The surface that this antibody Fv covered in its modelled complex was a loop and the helical stretches beside it, a patch of mostly nonpolar side chains with charged ones among them. It belonged to serine peptidase inhibitor, Kazal type 4, from ray-finned fish (Actinopterygii). All structures and outcomes described here came from computational prediction, and none was measured in a laboratory.

Target sequence: MSTGVLLFGLLLLLTSGAEGSYGSTRTPVCAELAEILACPMNLAPVCGSDGNTYANECLLCVERLRTKSEILITRDGGC

Starting design: VH: QVQLQQSDAELVKPGASVKISCKASGYNFTSSSMHWAKQKPEQGLEWIGYIDPSNGDTKYNEKFKGKATLTADKSSSTAYMQLNSLTSEDSAVYFCKRFRKNHWGQGTTLTVSS VL: DIQMTQSPASLSVSVGETVTITCRASENVHHVLAWYQQKQGKSPQLLVYAADVLKDGVPSRFSGSGSGTQYSLKINSLQSEDFGSYYCQHTLDYPWTFGGGTRLEIK

Computed backbone of the complex, before any changes:
């Protein structure tokens, strides 16, 4: 997925430079949300739609589970 | 419906080996790693390691390298842990547990006695 | 390795009291921490996961809290069926480690 590219960046959904949030936003793959799971040890930071940097996608999934929030990944890498 | 059925308690002599089994049912055996833990009353719970049944990959706690060997048989949906060169320090209850789920075997008591 | 230091090692308390058990991790475990209850002769049973999410079917008198390196399990209005041992475990990085356990005895 291209960084900063909208799903269809061509739709001009740009507001205050927010186009990146749509073009790179994705739903995290949380294999199981019913009970906490072990996280893999890989360092692969992601930026959450809540503005937080997570050390990897698994830790973002833990936060979704804890808060019952629909946190999306707005970009690969830290915020 | 998920069940992890472990083999019966063992009473063995020092120096012997034992192989503890953990038969899985109610889920796709190769879709999830099988973990093992040791529990002694005085020392609590210790993680031993895991095996990935899909490819046979293992990872061990350094404390148990050389002591424990983990294997899996896909055709019988059964994971195994072999413990070698048994001493009284190996007397414990051993559990299997599915990765990322709250599914535990019932425990297998090992007693090493001269 | 991430070390889990659990306290107290044992407690003797009366029904109706409030109990708090703590676990300290040697490094941040990012809420990837579970609490288990274990009855004599049984496998551990999950009470709380993700540090503060109560497993379905667990009585609401149990609650988890904490972040970073400090986590707690609280039992309000203790009942006679709550006796047993309690363990925390992190599952963030290998090796997974458990706290040393807390034996809870009812007076």
């Amino acid at each position: 997925m291209s960084t900063g590219v909208l799903l269809f960046g061509l739709l001009l959904l740009l507001t205050s430079g927010a186009e990146g949030s749509y073009g790179s936003t994705r739903t995290p793959v949380c294999a199981e949300l019913a009970e906490i799971l072990a996280c893999p040890m890989n360092l692969a930071p992601v930026c959450g739609s809540d503005g937080n940097t997570y050390a990897n996608e698994c830790l973002l999934c833990v936060e979704r589970l804890r808060t019952k929030s629909e946190i999306l990944i707005t970009r690969d890498g830290g915020c | 419906q998920v069940q992890l059925q472990q083999s019966d308690a063992e009473l063995v002599k020092p120096g012997a080996s034992v192989k503890i089994s953990c038969k899985a049912s109610g889920y796709n055996f190769t879709s999830s790693s099988m973990h093992w833990a040791k529990q002694k009353p005085e020392q609590g719970l210790e993680w031993i390691g895991y095996i990935d049944p899909s490819n046979g990959d293992t990872k061990y706690n350094e404390k148990f390298k050389g002591k424990a060997t983990l294997t899996a048989d896909k055709s019988s949906s059964t994971a195994y842990m072999q413990l070698n060169s048994l001493t009284s320090e190996d007397s414990a209850v051993y559990f299997c547990k599915r990765f990322r789920k709250n599914h535990w075997g019932q425990g297998t008591t090992l007693t090493v006695s001269s | 390795d991430i070390q889990m230091t659990q306290s107290p090692a044992s407690l003797s308390v009366s029904v109706g009291e409030t109990v708090t058990i703590t676990c300290r991790a040697s490094e941040n475990v990012h809420h990837v921490l579970a609490w288990y209850q274990q009855k004599q002769g049984k496998s551990p049973q999950l009470l709380v996961y993700a540090a503060d999410v109560l497993k379905d079917g667990v009585p609401s008198r149990f609650s988890g809290s904490g972040s970073g390196t400090q986590y707690s399990l609280k039992i309000n209005s203790l009942q006679s069926e709550d006796f047993g041992s309690y363990y925390c475990q992190h599952t963030l990085d290998y090796p997974w480690t458990f706290g040393g356990g807390t034996r809870l005895e009812i007076k």

Residues were numbered sequentially along each chain, without an antibody numbering scheme. At the start, light-chain T91, D93 and W96 and heavy-chain F99 met the target loop at A38, C39 and M41. Light-chain H31, D52 and V53 gathered around target R66, light-chain H30 rested on target L59, and light-chain Y49 reached target A34 and E35. Each trial was made on, and compared with, the best design so far, called the template.

## Trial 1: heavy-chain K101→Y, light-chain D93→I

With heavy-chain K101→Y and light-chain D93→I together, the design was predicted to bind more weakly, and neither swap was kept. The lysine had only grazed target E35 and L37, while the aspartate had lain against target M41. The variant could not be placed reliably, so its contacts were unknown, and this trial alone could not assign the loss to either swap.

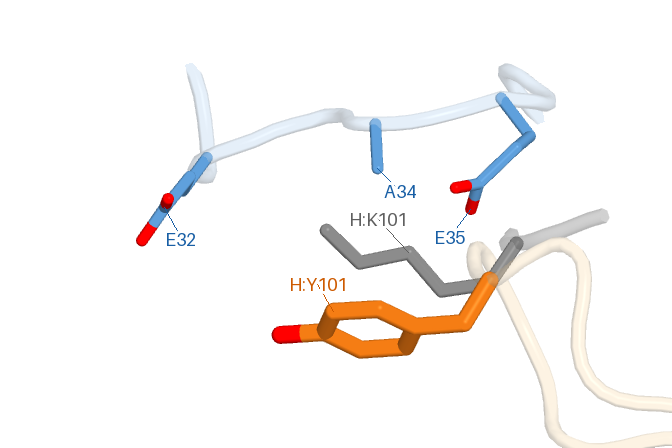
Heavy-chain K101→Y, with the old side chain in gray, the new one in orange and target E32, A34 and E35 in blue. Here and below, any dashes link polar atoms that lie close in one sampled model; the discussion ignores those that don't recur across predictions.

## Trial 2: light-chain Y49→F

The framework swap light-chain Y49→F left predicted binding about the same, and the template stood. Removing the hydroxyl removed a hydrogen bond to the backbone of target A34, but the ring stayed against target E35 and also met L65. Elsewhere, heavy-chain R100 gained a hydrogen bond to the backbone of target A38, while light-chain T91 lost its backbone bond with target C39. These changes may have cancelled.

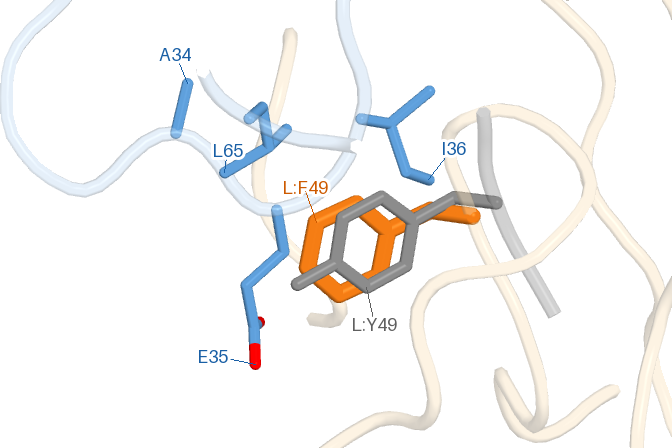
Light-chain Y49→F beside target A34, E35, I36 and L65.

## Trial 3: light-chain D93→I

Carrying light-chain D93→I alone, the Fv was predicted to bind more weakly, and the swap was dropped. Isoleucine might have seemed a better partner than aspartate for nonpolar target M41, yet no dependable arrangement of the complex emerged. Its branched side chain perhaps fitted CDR-L3 poorly. This swap could therefore have accounted for the loss in trial 1.

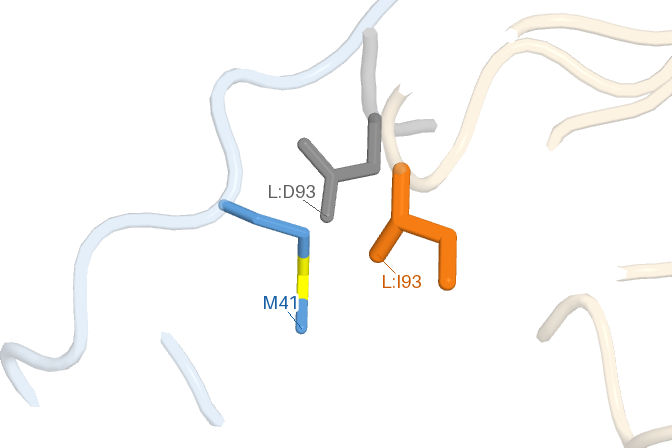
Light-chain D93→I beside target M41.

## Trial 4: light-chain T91→V

Light-chain T91→V made no appreciable difference to predicted binding and was not adopted. Valine, close to threonine in shape, preserved the contact with target A38 and the backbone hydrogen bond with C39, and also touched I36. The threonine hydroxyl thus appeared dispensable in this template.

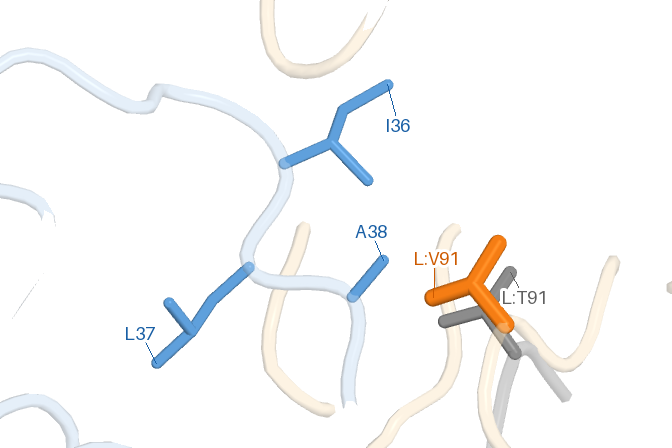
Light-chain T91→V with target I36, L37 and A38.

## Trial 5: light-chain T91→N and D93→I

Pairing light-chain T91→N with D93→I gave a variant predicted to bind far more weakly, and it was discarded. The original residues had contacted target A38, C39 and M41, but the new complex was too uncertain to interpret. Because the loss exceeded that from D93→I alone, asparagine probably added to it, perhaps by setting a polar amide against the methyl group of target A38.

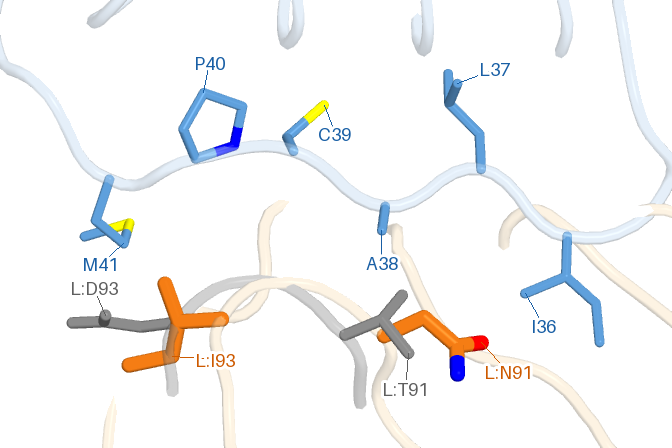
Light-chain T91→N and D93→I along target I36, L37, A38, C39, P40 and M41.

## Trial 6: light-chain V53→E

After light-chain V53→E, the design was predicted to bind far more weakly, so valine stayed. It had rested against target R66, and glutamate might have been expected to pair with that arginine, but no trustworthy placement was found. Light-chain D52 already supplied a salt bridge to R66, so a second acid may have crowded like charges while sacrificing nonpolar contact.

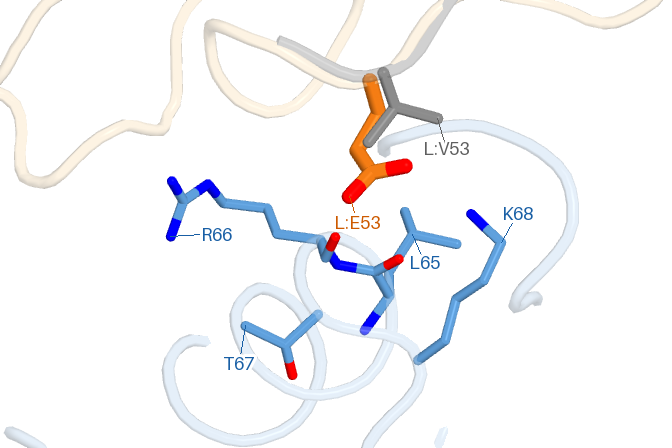
Light-chain V53→E, overlaid on the template's pose, with target L65, R66, T67 and K68.

## Trial 7: heavy-chain F99→L

With heavy-chain F99→L, the design was predicted to bind far more tightly, and it became the template. Phenylalanine in CDR-H3 had contacted target A38, whereas leucine settled against target I36. The adjacent heavy-chain R100 gained salt bridges with target E32 and E35 and lay against E35, which light-chain Y49 ceased to rest on. The smaller aliphatic side chain plausibly let the loop seat differently, bringing an existing positive charge to the target's acidic helix.

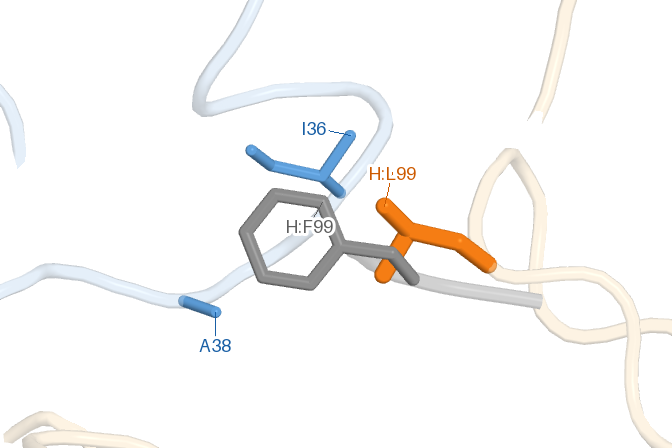
Heavy-chain F99→L with target I36 and A38.

## Trial 8: light-chain V53→I

The light-chain V53→I variant was predicted to bind more weakly and was set aside. Isoleucine kept the contact with target R66 and added L65, and light-chain Y49 gained contacts with target A34 and L65. Heavy-chain R100, however, no longer lay against target E35. The extra carbon may have shifted the binder, trading a better overall fit for local packing.

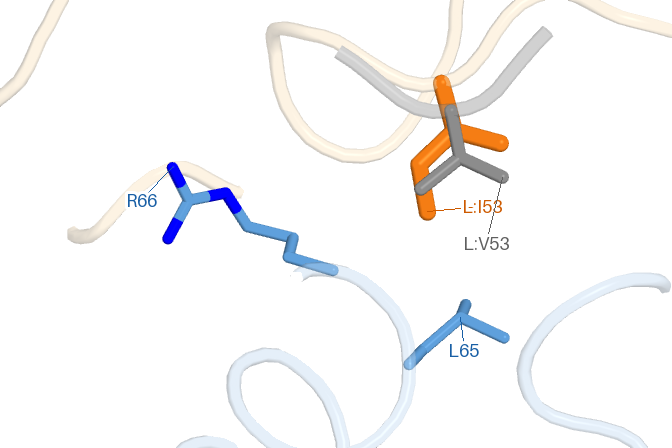
Light-chain V53→I beside target L65 and R66.

## Trial 9: heavy-chain K101→H, light-chain A50→T

Heavy-chain K101→H and light-chain A50→T produced a design predicted to bind more tightly, and both were carried forward. Histidine, like lysine, lay against target E35 and shared a backbone hydrogen bond with it. Threonine retained alanine's contact with target R66 and extended to V62, while heavy-chain R100 moved its packing from target E35 to I36. Filling space beside V62 was a plausible benefit, but neither swap was tested alone.

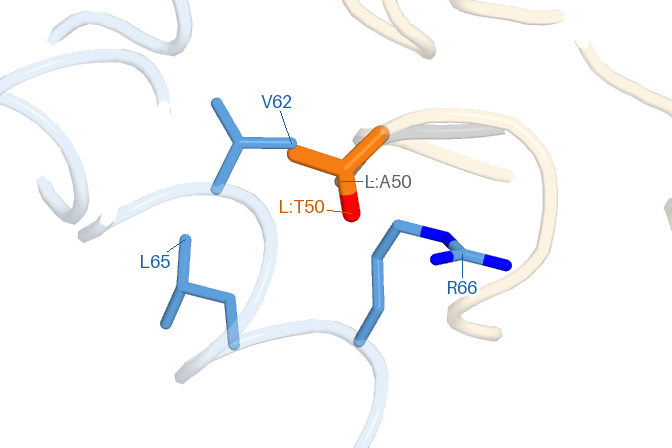
Light-chain A50→T with target V62, L65 and R66.

## Trial 10: light-chain L92→N

Once light-chain L92→N was introduced, the Fv was predicted to bind far more weakly, and leucine was retained. Leucine had fitted against target C39 and M41, whereas asparagine merely brushed these, P40 and L59. Light-chain D93 also lost its backbone bond with target C39, light-chain H30 its contact with target M41, and heavy-chain R100 its contact with target I36. A polar amide apparently could not replace hydrocarbon against the two sulfur-containing residues.

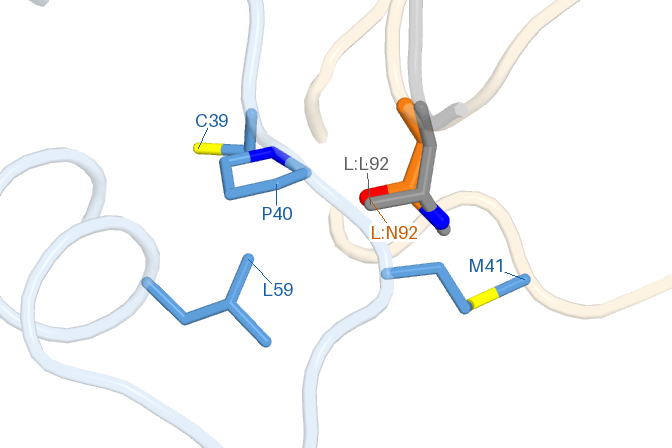
Light-chain L92→N among target C39, P40, M41 and L59.

## Trial 11: light-chain T91→S

Light-chain T91→S yielded a design predicted to bind far more weakly, leaving the template unchanged. Serine kept threonine's hydrogen bonds to the backbone of target L37 and C39 and its contact with A38, so the contacts did not explain the loss. The missing methyl group may have filled space or steadied the loop.

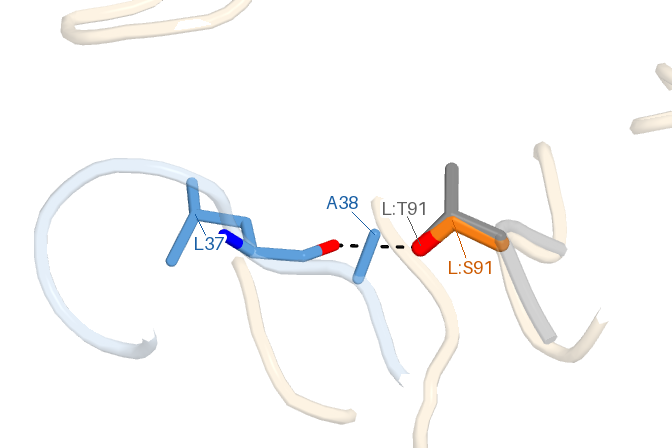
Light-chain T91→S beside target L37 and A38.

## Trial 12: light-chain T91→W

Bearing light-chain T91→W, the design was predicted to bind far more weakly and was rejected. Tryptophan touched target L33, L37 and A38 and preserved the backbone bond with C39. However, the hydrogen bond to L37 disappeared, and light-chain L92 lost its contact with target C39. The large ring probably disturbed a close fit between the loops.

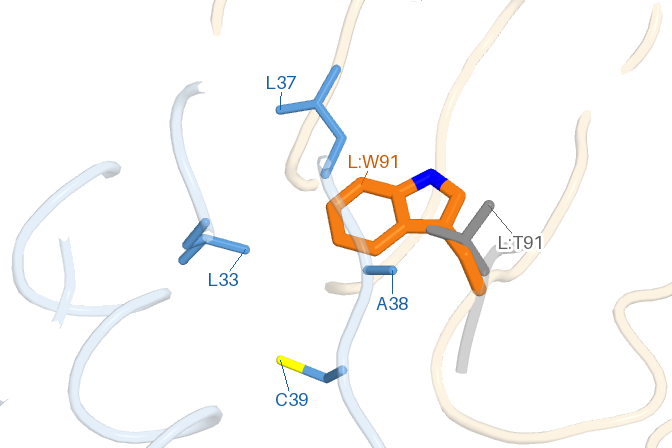
Light-chain T91→W with target L33, L37, A38 and C39.

## Trial 13: light-chain Y49→F

Repeated on the current template, light-chain Y49→F was predicted to bind about as tightly, and tyrosine remained. Either ring rested on target L37, suggesting, as in trial 2, that the hydroxyl contributed little.

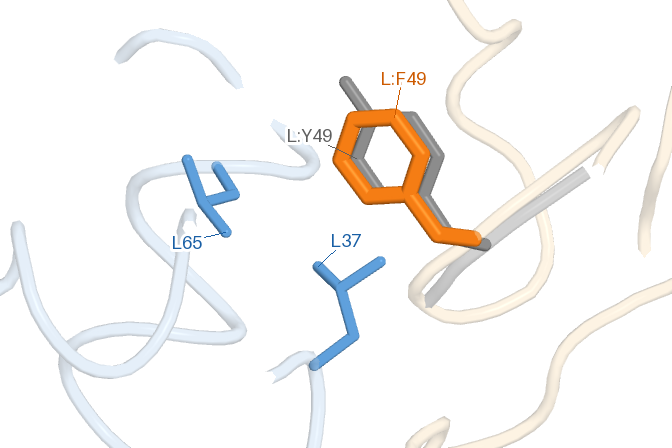
Light-chain Y49→F beside target L37 and L65.

## Trial 14: light-chain T91→K and D93→I

The combination of light-chain T91→K and D93→I was predicted to bind far more weakly and went no further. Lysine kept the contacts with target A38 and C39 but hydrogen-bonded to the backbone of I36 instead of L37. Isoleucine still touched target M41, yet lacked aspartate's contact with P40 and its hydrogen bonds to the backbone of C39 and M41. Light-chain H30 lost target M41, while light-chain Y49 gained target L65. Either swap could have misaligned CDR-L3, and their shares were unresolved.

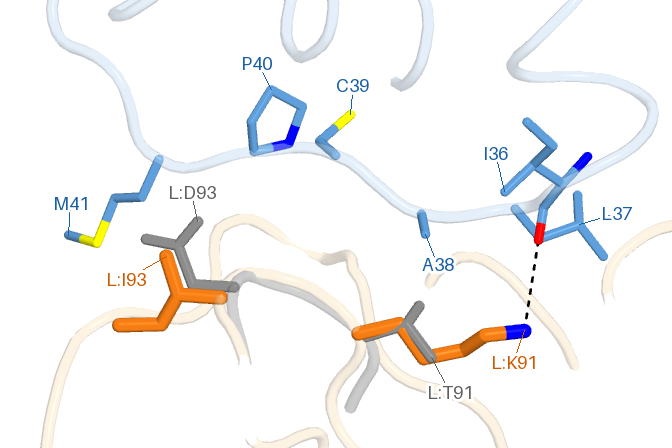
Light-chain T91→K and D93→I along target I36, L37, A38, C39, P40 and M41.

## Trial 15: light-chain D93→G

With light-chain D93→G, the Fv was predicted to bind more tightly, and the swap entered the template. Glycine kept only the backbone hydrogen bond with target C39, giving up aspartate's contacts with P40 and M41, and light-chain H30 also lost target M41. These losses offered no explanation for the gain. Glycine's flexibility may have eased the backbone pairing, consistent with the poor showing of the more restrictive isoleucine.

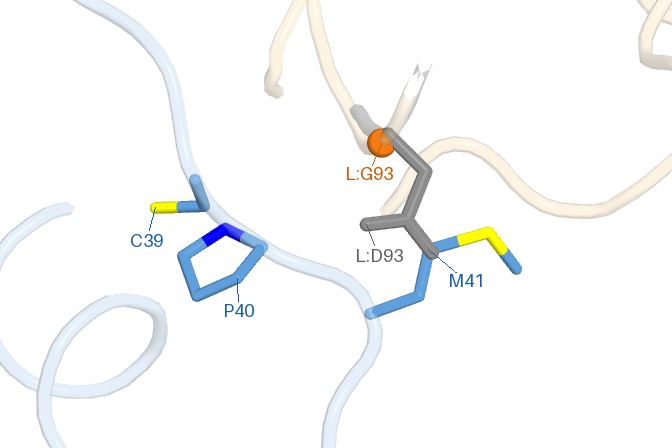
Light-chain D93→G with target C39, P40 and M41.

## The final design

The best design combined heavy-chain F99→L and K101→H with light-chain A50→T and D93→G, and was predicted to bind far more tightly than the start.

Final design: VH: QVQLQQSDAELVKPGASVKISCKASGYNFTSSSMHWAKQKPEQGLEWIGYIDPSNGDTKYNEKFKGKATLTADKSSSTAYMQLNSLTSEDSAVYFCKRLRHNHWGQGTTLTVSS VL: DIQMTQSPASLSVSVGETVTITCRASENVHHVLAWYQQKQGKSPQLLVYTADVLKDGVPSRFSGSGSGTQYSLKINSLQSEDFGSYYCQHTLGYPWTFGGGTRLEIK

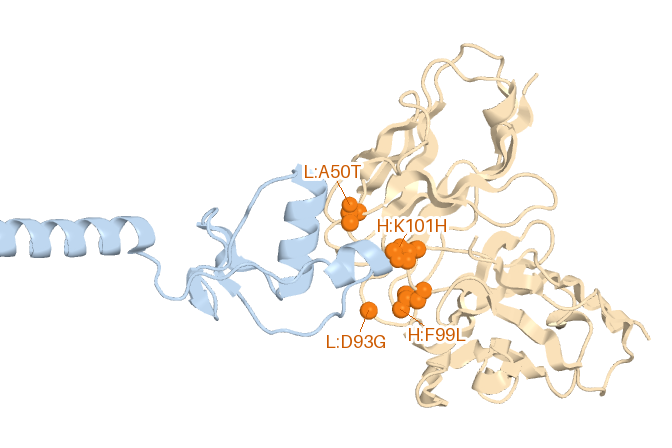
The whole final complex, with the target in pale blue, the binder in pale orange and the side chains that differed from the start as orange spheres.

Along the target loop, the predictions favored backbone pairing with C39 through light-chain positions 91 and 93. Position 91 suited a compact, branched side chain: threonine, or valine in the starting template. Position 92 favored nonpolar leucine against target C39 and M41, and position 93 favored glycine. Light-chain V32 and W96 also covered target A38 but were never varied.

At the acidic helix, the predictions favored heavy-chain leucine at 99 against target I36, with heavy-chain R100 bridging to target E32 and E35. Around target R66, the preferred design held light-chain H31, the salt-bridging D52 and a small nonpolar V53. Light-chain T50 and heavy-chain H101 were supported only as a pair, and light-chain 49 accepted tyrosine or phenylalanine.

The light-chain choices that the predictions disfavored were serine or tryptophan at 91, asparagine at 92, isoleucine at 93, and glutamate or isoleucine at 53. Asparagine and lysine at 91 also fared badly, though they were tried only alongside D93→I. Overall, predicted binding appeared to depend more on side chains of fitting size and shape than on added contacts.